Minibinder variants against a Pseudoalteromonas diguanylate cyclase

An arginine stood out at the binding site on this diguanylate cyclase from an unclassified Pseudoalteromonas: its backbone paired with a strand of the binder, while aromatic side chains gathered against it. The structures and the binding changes described here were all computed, and none was measured.

The target, possibly a single domain of the enzyme: MLMLDVDHFKSVNDRAGHAIGDKVLIAIASTLNNCVRETDSVCRLGGEEFAVILPNIDKDGAEVTAEKIRTAIERTDIPEYTDIYGQVTTSIGIAKAEENETIDTVLTNADKALYLAKESGRNKSVLFIPQDS

The starting minibinder, 69 residues long: GLVRRRLLWILPKGSEYTDDDDRDAALFFATAAGGENAEEVADQNSPPKKKIRETDNYVIFEFTFLVPQ

This is the structural model for those sequences.
């Protein structure tokens, strides 16, 4: 599972207004749809938070997908925004679902990794490392 | 042909979710899934197919859209 947050989204709304902020969110969701397989799921959890469910994927594949998404979002031209204010970026937390693990647990683990991505400079992906190892 | 896209809206349990929120979510996902065809996708999938699931902490709204390839 990938959990994503739009870097500095409050600044997007403050600079360009909520109407353009909504266009940014749509552009991100559209980019996610274009980066994932038909079996994957694109999720919205809040105002600027998204998740991607990647069935039947290992840690290496999840990291490759996260980097594909991160760079695709950074390279997306958003009308009335990116030419004026610069590129939009995202931070991504990655958690591998163990067999029979609930979506609640996987979301929590991905959120922990997302926090580390934001704390360590944003515009990056971080893989969740279980403490029990 | 047409392809199926599944998009999920995930909310914490106890969150307020109105008919206006449902319409806004459906439009958001139709626009994102449809790209340049967003208006056609929204019209073709009105109302979109929706499934509701619950976990311990979340309510999950699964929207399914048929989108031109």
């Amino acid at each position: 599972m990938l959990m994503l947050d739009v870097d500095h989204f409050k600044s997007v709304n403050d600079r360009a207004g909520h109407a353009i902020g909504d266009k940014v969110l749509i552009a991100i969701a559209s980019t996610l749809n274009n980066c994932v397989r038909e079996t994957d799921s694109v999720c919205r959890l809040g105002g600027e938070e998204f998740a991607v469910i990647l069935p039947n994927i290992d840690k290496d594949g999840a990291e490759v997908t996260a980097e594909k998404i991160r760079t695709a979002i950074e390279r997306t031209d958003i009308p009335e925004y990116t030419d004026i204010y610069g590129q939009v970026t995202t931070s991504i937390g990655i958690a591998k679902a163990e067999e029979n693990e609930t979506i609640d647990t996987v979301l929590t683990n991905a959120d922990k990794a997302l926090y580390l991505a934001k704390e360590s400079g944003r515009n990056k992906s971080v893989l969740f490392i279980p403490q029990d190892s | 042909g047409l392809v199926r896209r599944r998009l999920l809206w995930i909310l914490p349990k106890g969150s307020e979710y109105t008919d206006d929120d449902d319409r806004d979510a459906a439009l958001f996902f139709a626009t994102a899934a449809g790209g340049e065809n967003a208006e056609e996708v929204a019209d073709q999938n009105s109302p979109p197919k929706k499934k509701i699931r619950e976990t311990d902490n979340y309510v999950i709204f699964e929207f399914t859209f048929l989108v031109p390839q």

That arginine was the target's R44. The binder's first strand ran alongside it, with L8 and I10 making backbone hydrogen bonds to the target. From the binder's first helix, F28 reached between R44 and a target helix, while binder residues T55 to Y58 met another target helix around D104. Each design was made from the best design so far and compared with it.

Design 1. With L8I/T55H present, the binder's hold on the target was predicted to loosen greatly. Binder L8 had rested against target S41 and C43 and paired its backbone with V42 and R44, while binder T55 had touched I103 and hydrogen-bonded to D104. The variant could not be placed reliably on the target. A branch close to the backbone at position 8 or a bulky ring at 55 may have fitted poorly, but the edits were not separated. Both were dropped.

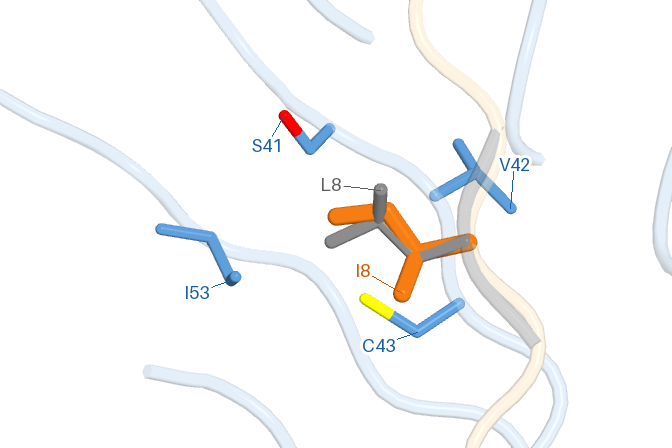
Binder edit L8I beside target S41, V42, C43 and I53, with the old side chain in gray, the new one in orange and target residues in blue. These views use one predicted model apiece and draw its polar contacts as dashes; the text goes by what most predictions agree on, which may be fewer bonds.

Design 2. The predicted effect of R4Q/Y58S on affinity was detrimental. Binder position 4 only grazed target E38 in either form. Binder Y58 had lain against target D104 and L107, whereas serine offered just a hydrogen bond to D104. Losing the ring's broad surface was a plausible cost, though R4Q could have contributed. The starting design stayed in place.

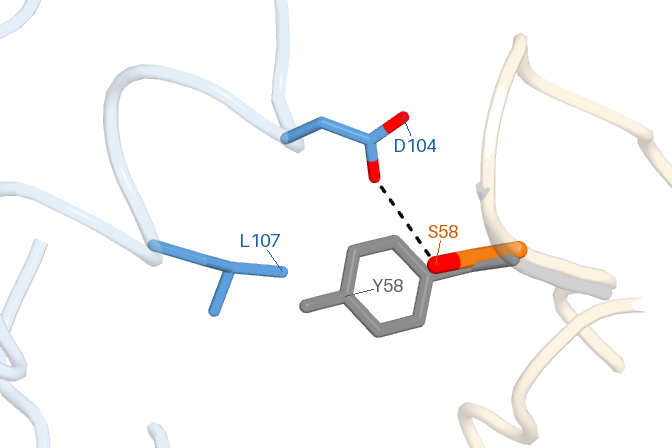
Binder edit Y58S with target D104 and L107.

Design 3. In the L7F variant, modelled recognition of the target was better. Leucine at this position on the binder's first strand had contacted target V42, and phenylalanine kept that contact while extending to N33. The larger, flat hydrophobic side chain probably covered the surface around V42 more fully. L7F was carried forward.

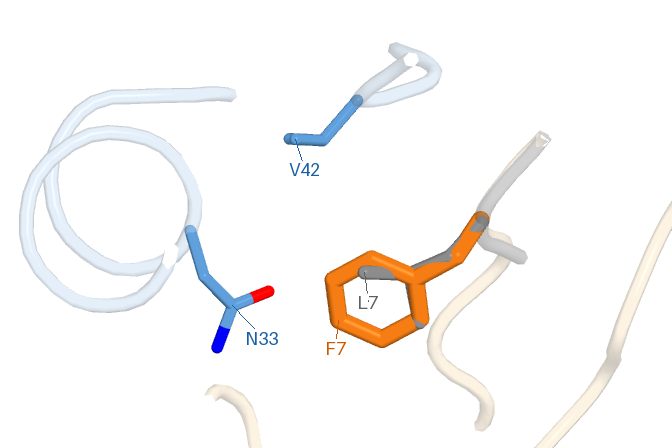
Binder edit L7F with target N33 and V42.

Design 4. D56K was expected to leave the strength of the complex about unchanged. In the binder's loop, D56 had put a negative charge near target D104 but had also hydrogen-bonded to it through the backbone. Lysine removed both features and scarcely reached D104, so relief and loss may have cancelled. New contacts from binder R6 to target T39 and binder I60 to target I103 brought no net gain, and the edit was not kept.

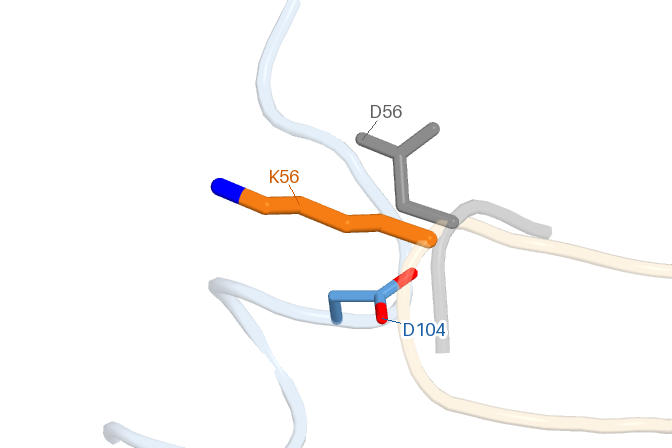
Binder edit D56K with target D104.

Design 5. With L8E/W9R in place, the binder's computed hold was far looser. Binder L8 had sat against target S41 and C43, and binder W9 against R44. No trustworthy arrangement emerged for the variant, leaving only chemistry as a guide. Glutamate may have buried a charge in the strand pairing, and arginine may have been repelled by target R44. Neither edit was retained.

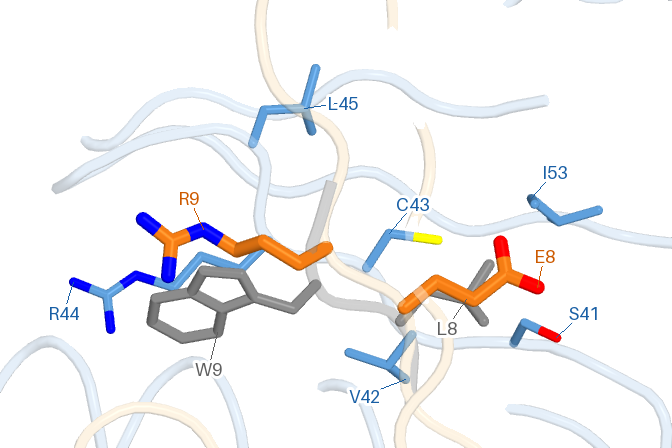
Binder edits L8E/W9R with target S41 to L45 and I53.

Design 6. For D22V/G35V, the expected effect on affinity was beneficial. Neither binder position, 22 in the first helix or 35 in a loop, made lasting contact with the target before or after. Elsewhere, binder R5 gained a hydrogen bond to the backbone of target N33, and binder F7 lost its contact with N33. Direct contacts did not explain the gain, which may have come through the binder's own fold. Both edits joined L7F in the best design so far.

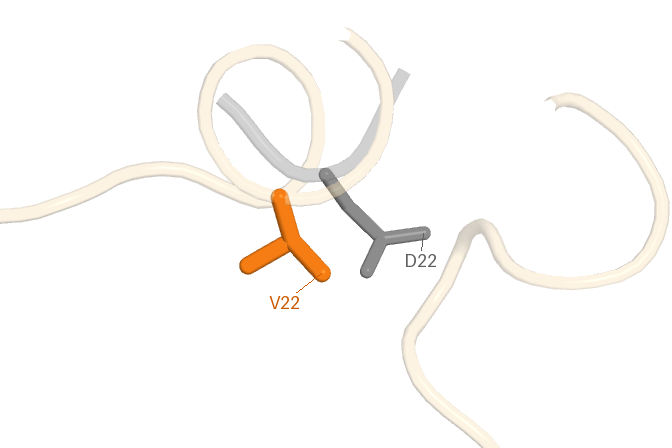
Binder edit D22V, with no target residue near enough to be drawn.

Design 7. In the L8V/T55D variant, predicted recognition was far poorer. Valine preserved the backbone pairing and the contact with target C43 but no longer reached S41. Aspartate only brushed target T102, I103 and D104, and the backbone hydrogen bonds from binder D56 and N57 to D104 disappeared. A shorter strand side chain and another acid near D104 could each have hurt, and both were discarded.

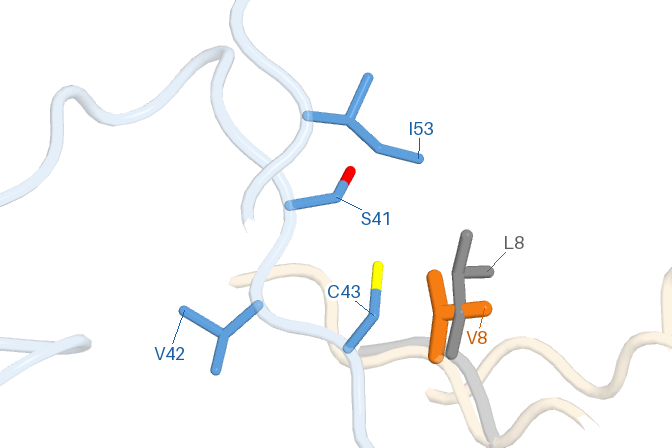
Binder edit L8V with target S41, V42, C43 and I53.

Design 8. F7L/A32V was expected to weaken the complex. Leucine still touched target V42, but it reversed the favorable edit of design 3. In the binder's helix, A32 had fitted against target A29 and S30, with a backbone hydrogen bond to S30; valine met A29 and N33 instead. Binder R6 also lost its pairing with V42, and binder W9 its contact with R44. The return to leucine might have sufficed, so valine's share was uncertain. Design 6 remained the best design so far.

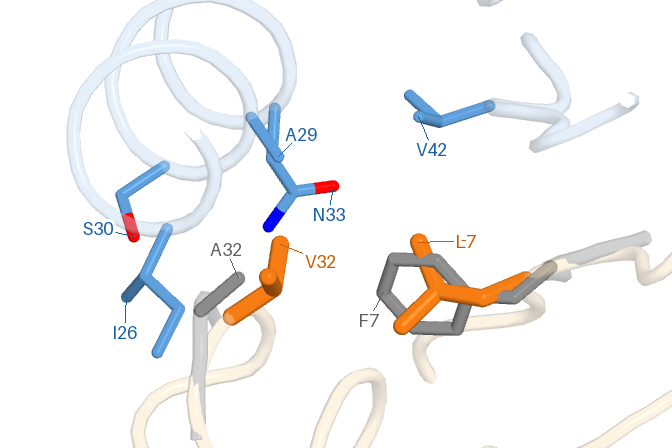
Binder edits F7L/A32V with target I26, A29, S30, N33 and V42.

Design 9. Once R5I/R6I was introduced, the binder's hold was predicted to loosen. Binder R5 had hydrogen-bonded to the side chain and backbone of target N33, while binder R6 had bonded to S41 and paired with the backbone of V42. The isoleucines merely skimmed N33 and V42. This end of the strand appeared to suit long polar side chains, since isoleucine's cannot form hydrogen bonds. The arginines stayed.

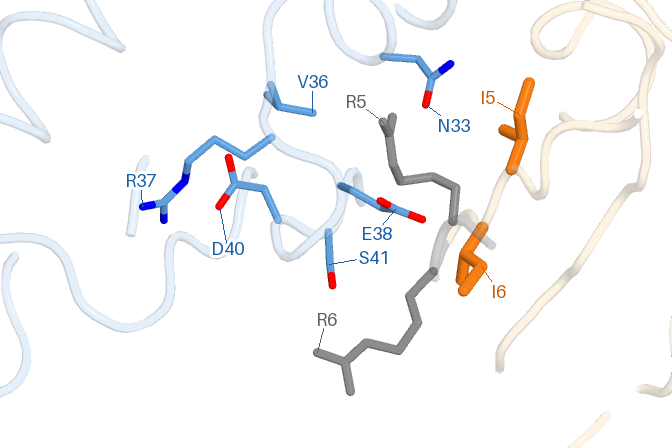
Binder edits R5I/R6I with target N33, V36, R37, E38, D40 and S41.

Design 10. The computed effect of F7H/F28Y on affinity was strongly detrimental. Histidine exchanged the hydrophobic contact with target V42 for a hydrogen bond to N33. Tyrosine occupied the same pocket as binder F28, formed by target L25, I26, A29, R44 and F50, and added a hydrogen bond to the L25 backbone. The new bonds may not have repaid the cost of taking polar groups out of water, though neither edit was isolated. Both were set aside.

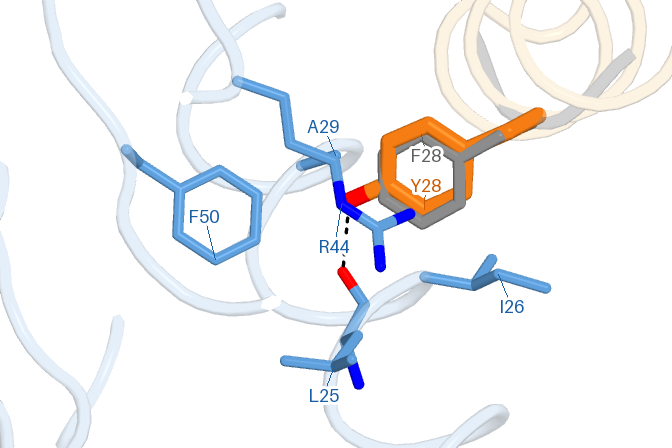
Binder edit F28Y with target L25, I26, A29, R44 and F50.

Design 11. In the I10M/F28L variant, modelled recognition was much poorer. Methionine reproduced the contacts of binder I10 with target C43 and L45 and its backbone pairing with R44. Leucine at 28 kept only target I26 from the pocket, and hydrogen bonds from binder R5 and R6 were lost too. The contacts pointed toward an underfilled pocket, without ruling out a cost from the more flexible methionine. Neither edit was kept.

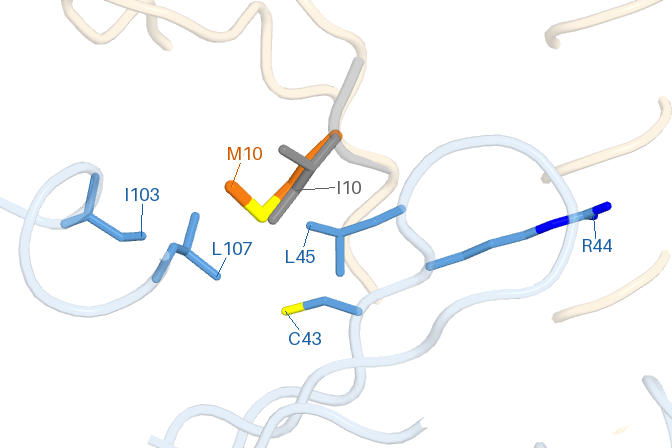
Binder edit I10M with target C43, R44, L45, I103 and L107.

Design 12. F28M/T55S was expected to weaken the complex greatly. Methionine reached target A29, R44 and F50 but missed L25 and I26. Serine kept the hydrogen bond to target D104 but, lacking threonine's methyl group, gave up I103. Binder W9 and I10 gained hydrogen bonds to target G46, while others from binder R5, R6 and D56 vanished. Thinner hydrophobic packing at either edited site could have accounted for the result, and the pair was dropped.

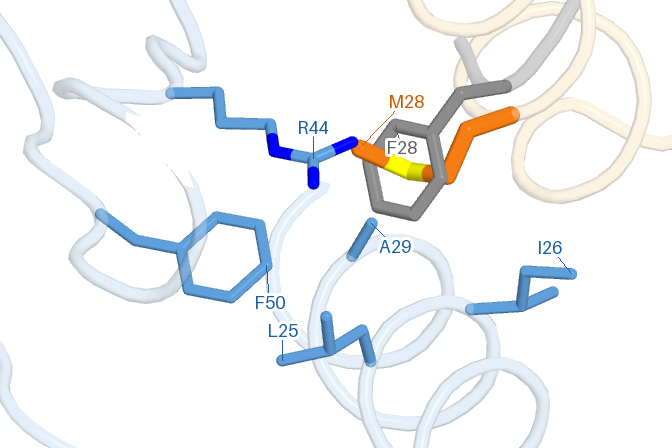
Binder edit F28M with target L25, I26, A29, R44 and F50.

Design 13. With R53A present, the modelled hold on the target loosened. Neither arginine nor alanine at this position on the binder's second strand touched the target consistently. Binder R5 lost its bond to the backbone of target N33 and binder F7 regained contact with N33, which offered no clear explanation. R53 may have supported the binder's structure or complemented the charge of target D104 from a distance. The arginine was retained.

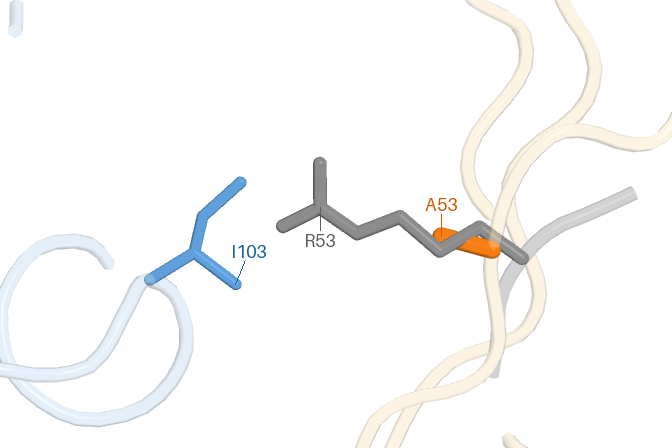
Binder edit R53A with target I103.

Design 14. The predicted effect of F28I/R53K on affinity was severely detrimental. Like leucine before it, isoleucine at 28 contacted only target I26, and position 53 stayed off the interface. The binder's first strand gained contacts with target G46 but lost hydrogen bonds to N33 and V42. Poor filling of the pocket was again a likely cause, although design 13 had shown that position 53 could matter as well. Neither edit went forward.

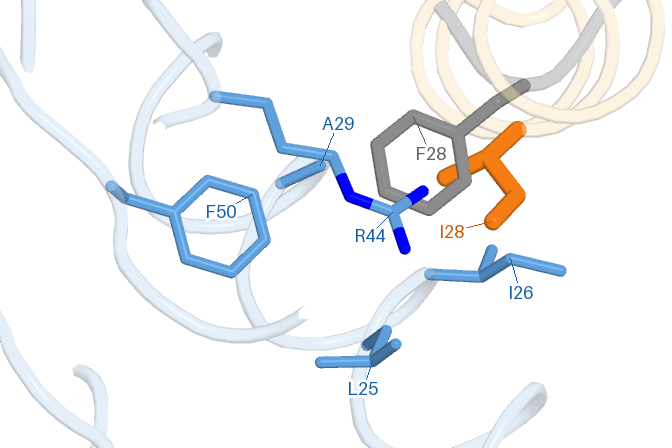
Binder edit F28I with target L25, I26, A29, R44 and F50.

Design 15. In the F7Q variant, computed recognition was poorer. Glutamine left target V42 and hydrogen-bonded to N33, while binder R5 lost its own bond to the N33 side chain. Together with design 3, this single edit suggested that hydrophobic cover over V42 was worth more than a polar contact from position 7. Phenylalanine stayed.

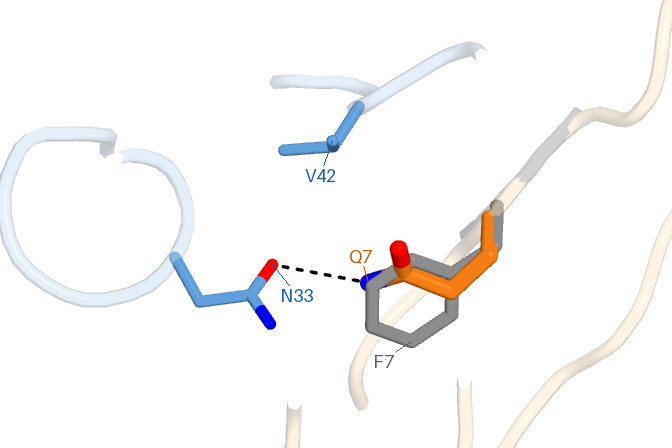
Binder edit F7Q with target N33 and V42.

Design 16. K50A/D56K was expected to strengthen the complex. Binder loop position 50 had no persistent target contact in either form. Lysine at 56 again removed both the like-charge approach and the backbone hydrogen bond to target D104, and binder F29 gained contact with target V42. Because D56K alone had been neutral before D22V/G35V was added, the gain could have come from K50A, from the pair, or from the changed background. Both edits were carried forward.

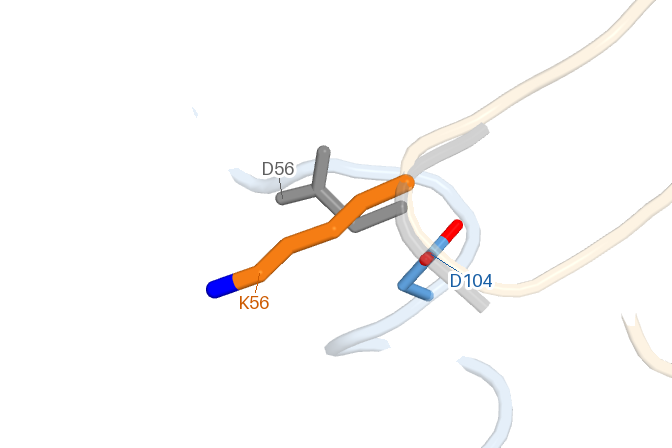
Binder edit D56K beside target D104.

Design 17. With K56Y/V67T in place, the binder's hold was predicted to stay about the same. Tyrosine restored the backbone hydrogen bond to target D104, and threonine in the binder's third strand gave up valine's faint contact with target N33. Binder R5 lost a bond to N33, and binder R6 its pairing with V42. These changes may have offset one another, and the edits were not adopted.

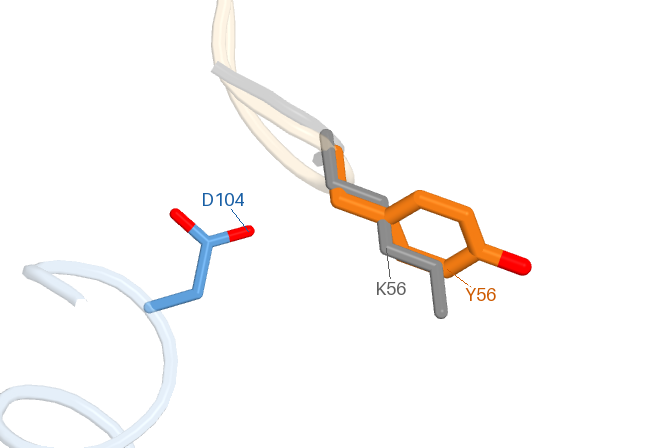
Binder edit K56Y with target D104.

Design 18. For G1Q/W9L, no appreciable effect on affinity was expected. The binder's first residue stayed clear of the target, and leucine hardly reached target R44, against which tryptophan had lain. Binder R5 and L8 gained packing with target V36 and S41 respectively, while binder V3 lost E38. The large ring at position 9 therefore seemed dispensable in this setting. The best design so far was unchanged.

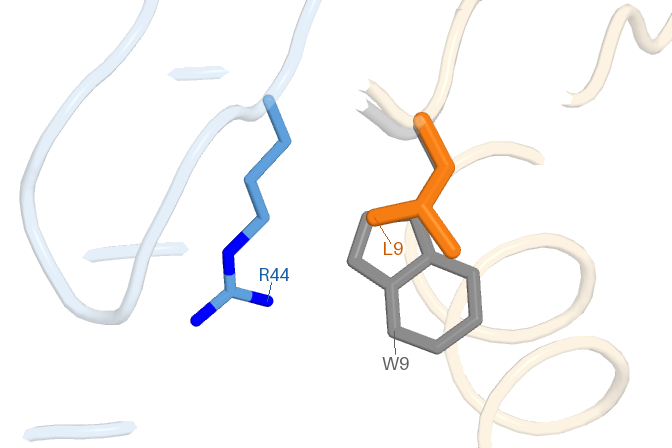
Binder edit W9L with target R44.

The best design overall was design 16, which carried L7F/D22V/G35V/K50A/D56K. It was predicted to bind far better than the start, and its interface was modelled with confidence.

Its sequence: GLVRRRFLWILPKGSEYTDDDVRDAALFFATAAGVENAEEVADQNSPPKAKIRETKNYVIFEFTFLVPQ

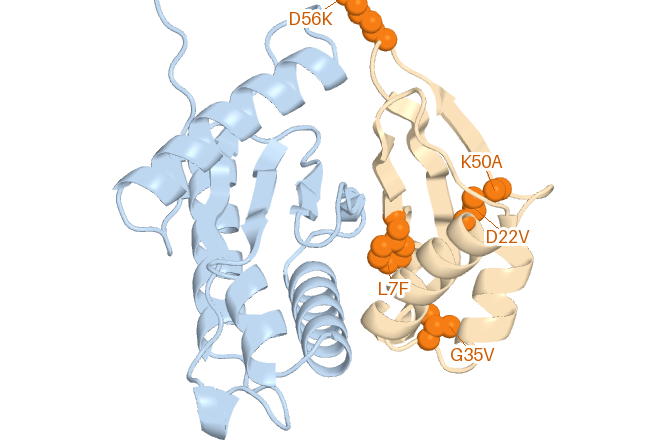
The whole final complex, with the target in pale blue, the binder in pale orange and the side chains that differ from the start as orange spheres.

The predictions favored a binder strand paired with target V42 and R44 through the backbones of positions 6, 8 and 10. Along it, they favored phenylalanine at 7 over leucine or glutamine to cover V42, with leucine at 8 against C43 and isoleucine at 10 against C43 and L45. The arginines at binder positions 5 and 6 did better than a pair of isoleucines, whereas position 9 accepted either tryptophan or leucine.

In the binder's helix, the predictions favored phenylalanine at 28, spanning target L25, I26, A29, R44 and F50, with a small alanine at 32 nearby. Around target I103, D104 and L107, they favored threonine at binder position 55 for both packing and hydrogen bonding, and tyrosine at 58 for its broad surface. Binder N57 also held D104 but was never varied.

Every design that replaced binder L8, F28 or T55 fared far worse in the predictions, though always with a second edit present. The changes to avoid appeared to be charged or beta-branched residues at 8, non-aromatic or hydroxyl-bearing ones at 28, polar ones at 7, and added acid near target D104. Positions without direct contact counted too: the predictions favored keeping binder R53 and including D22V/G35V and K50A/D56K, each as a pair.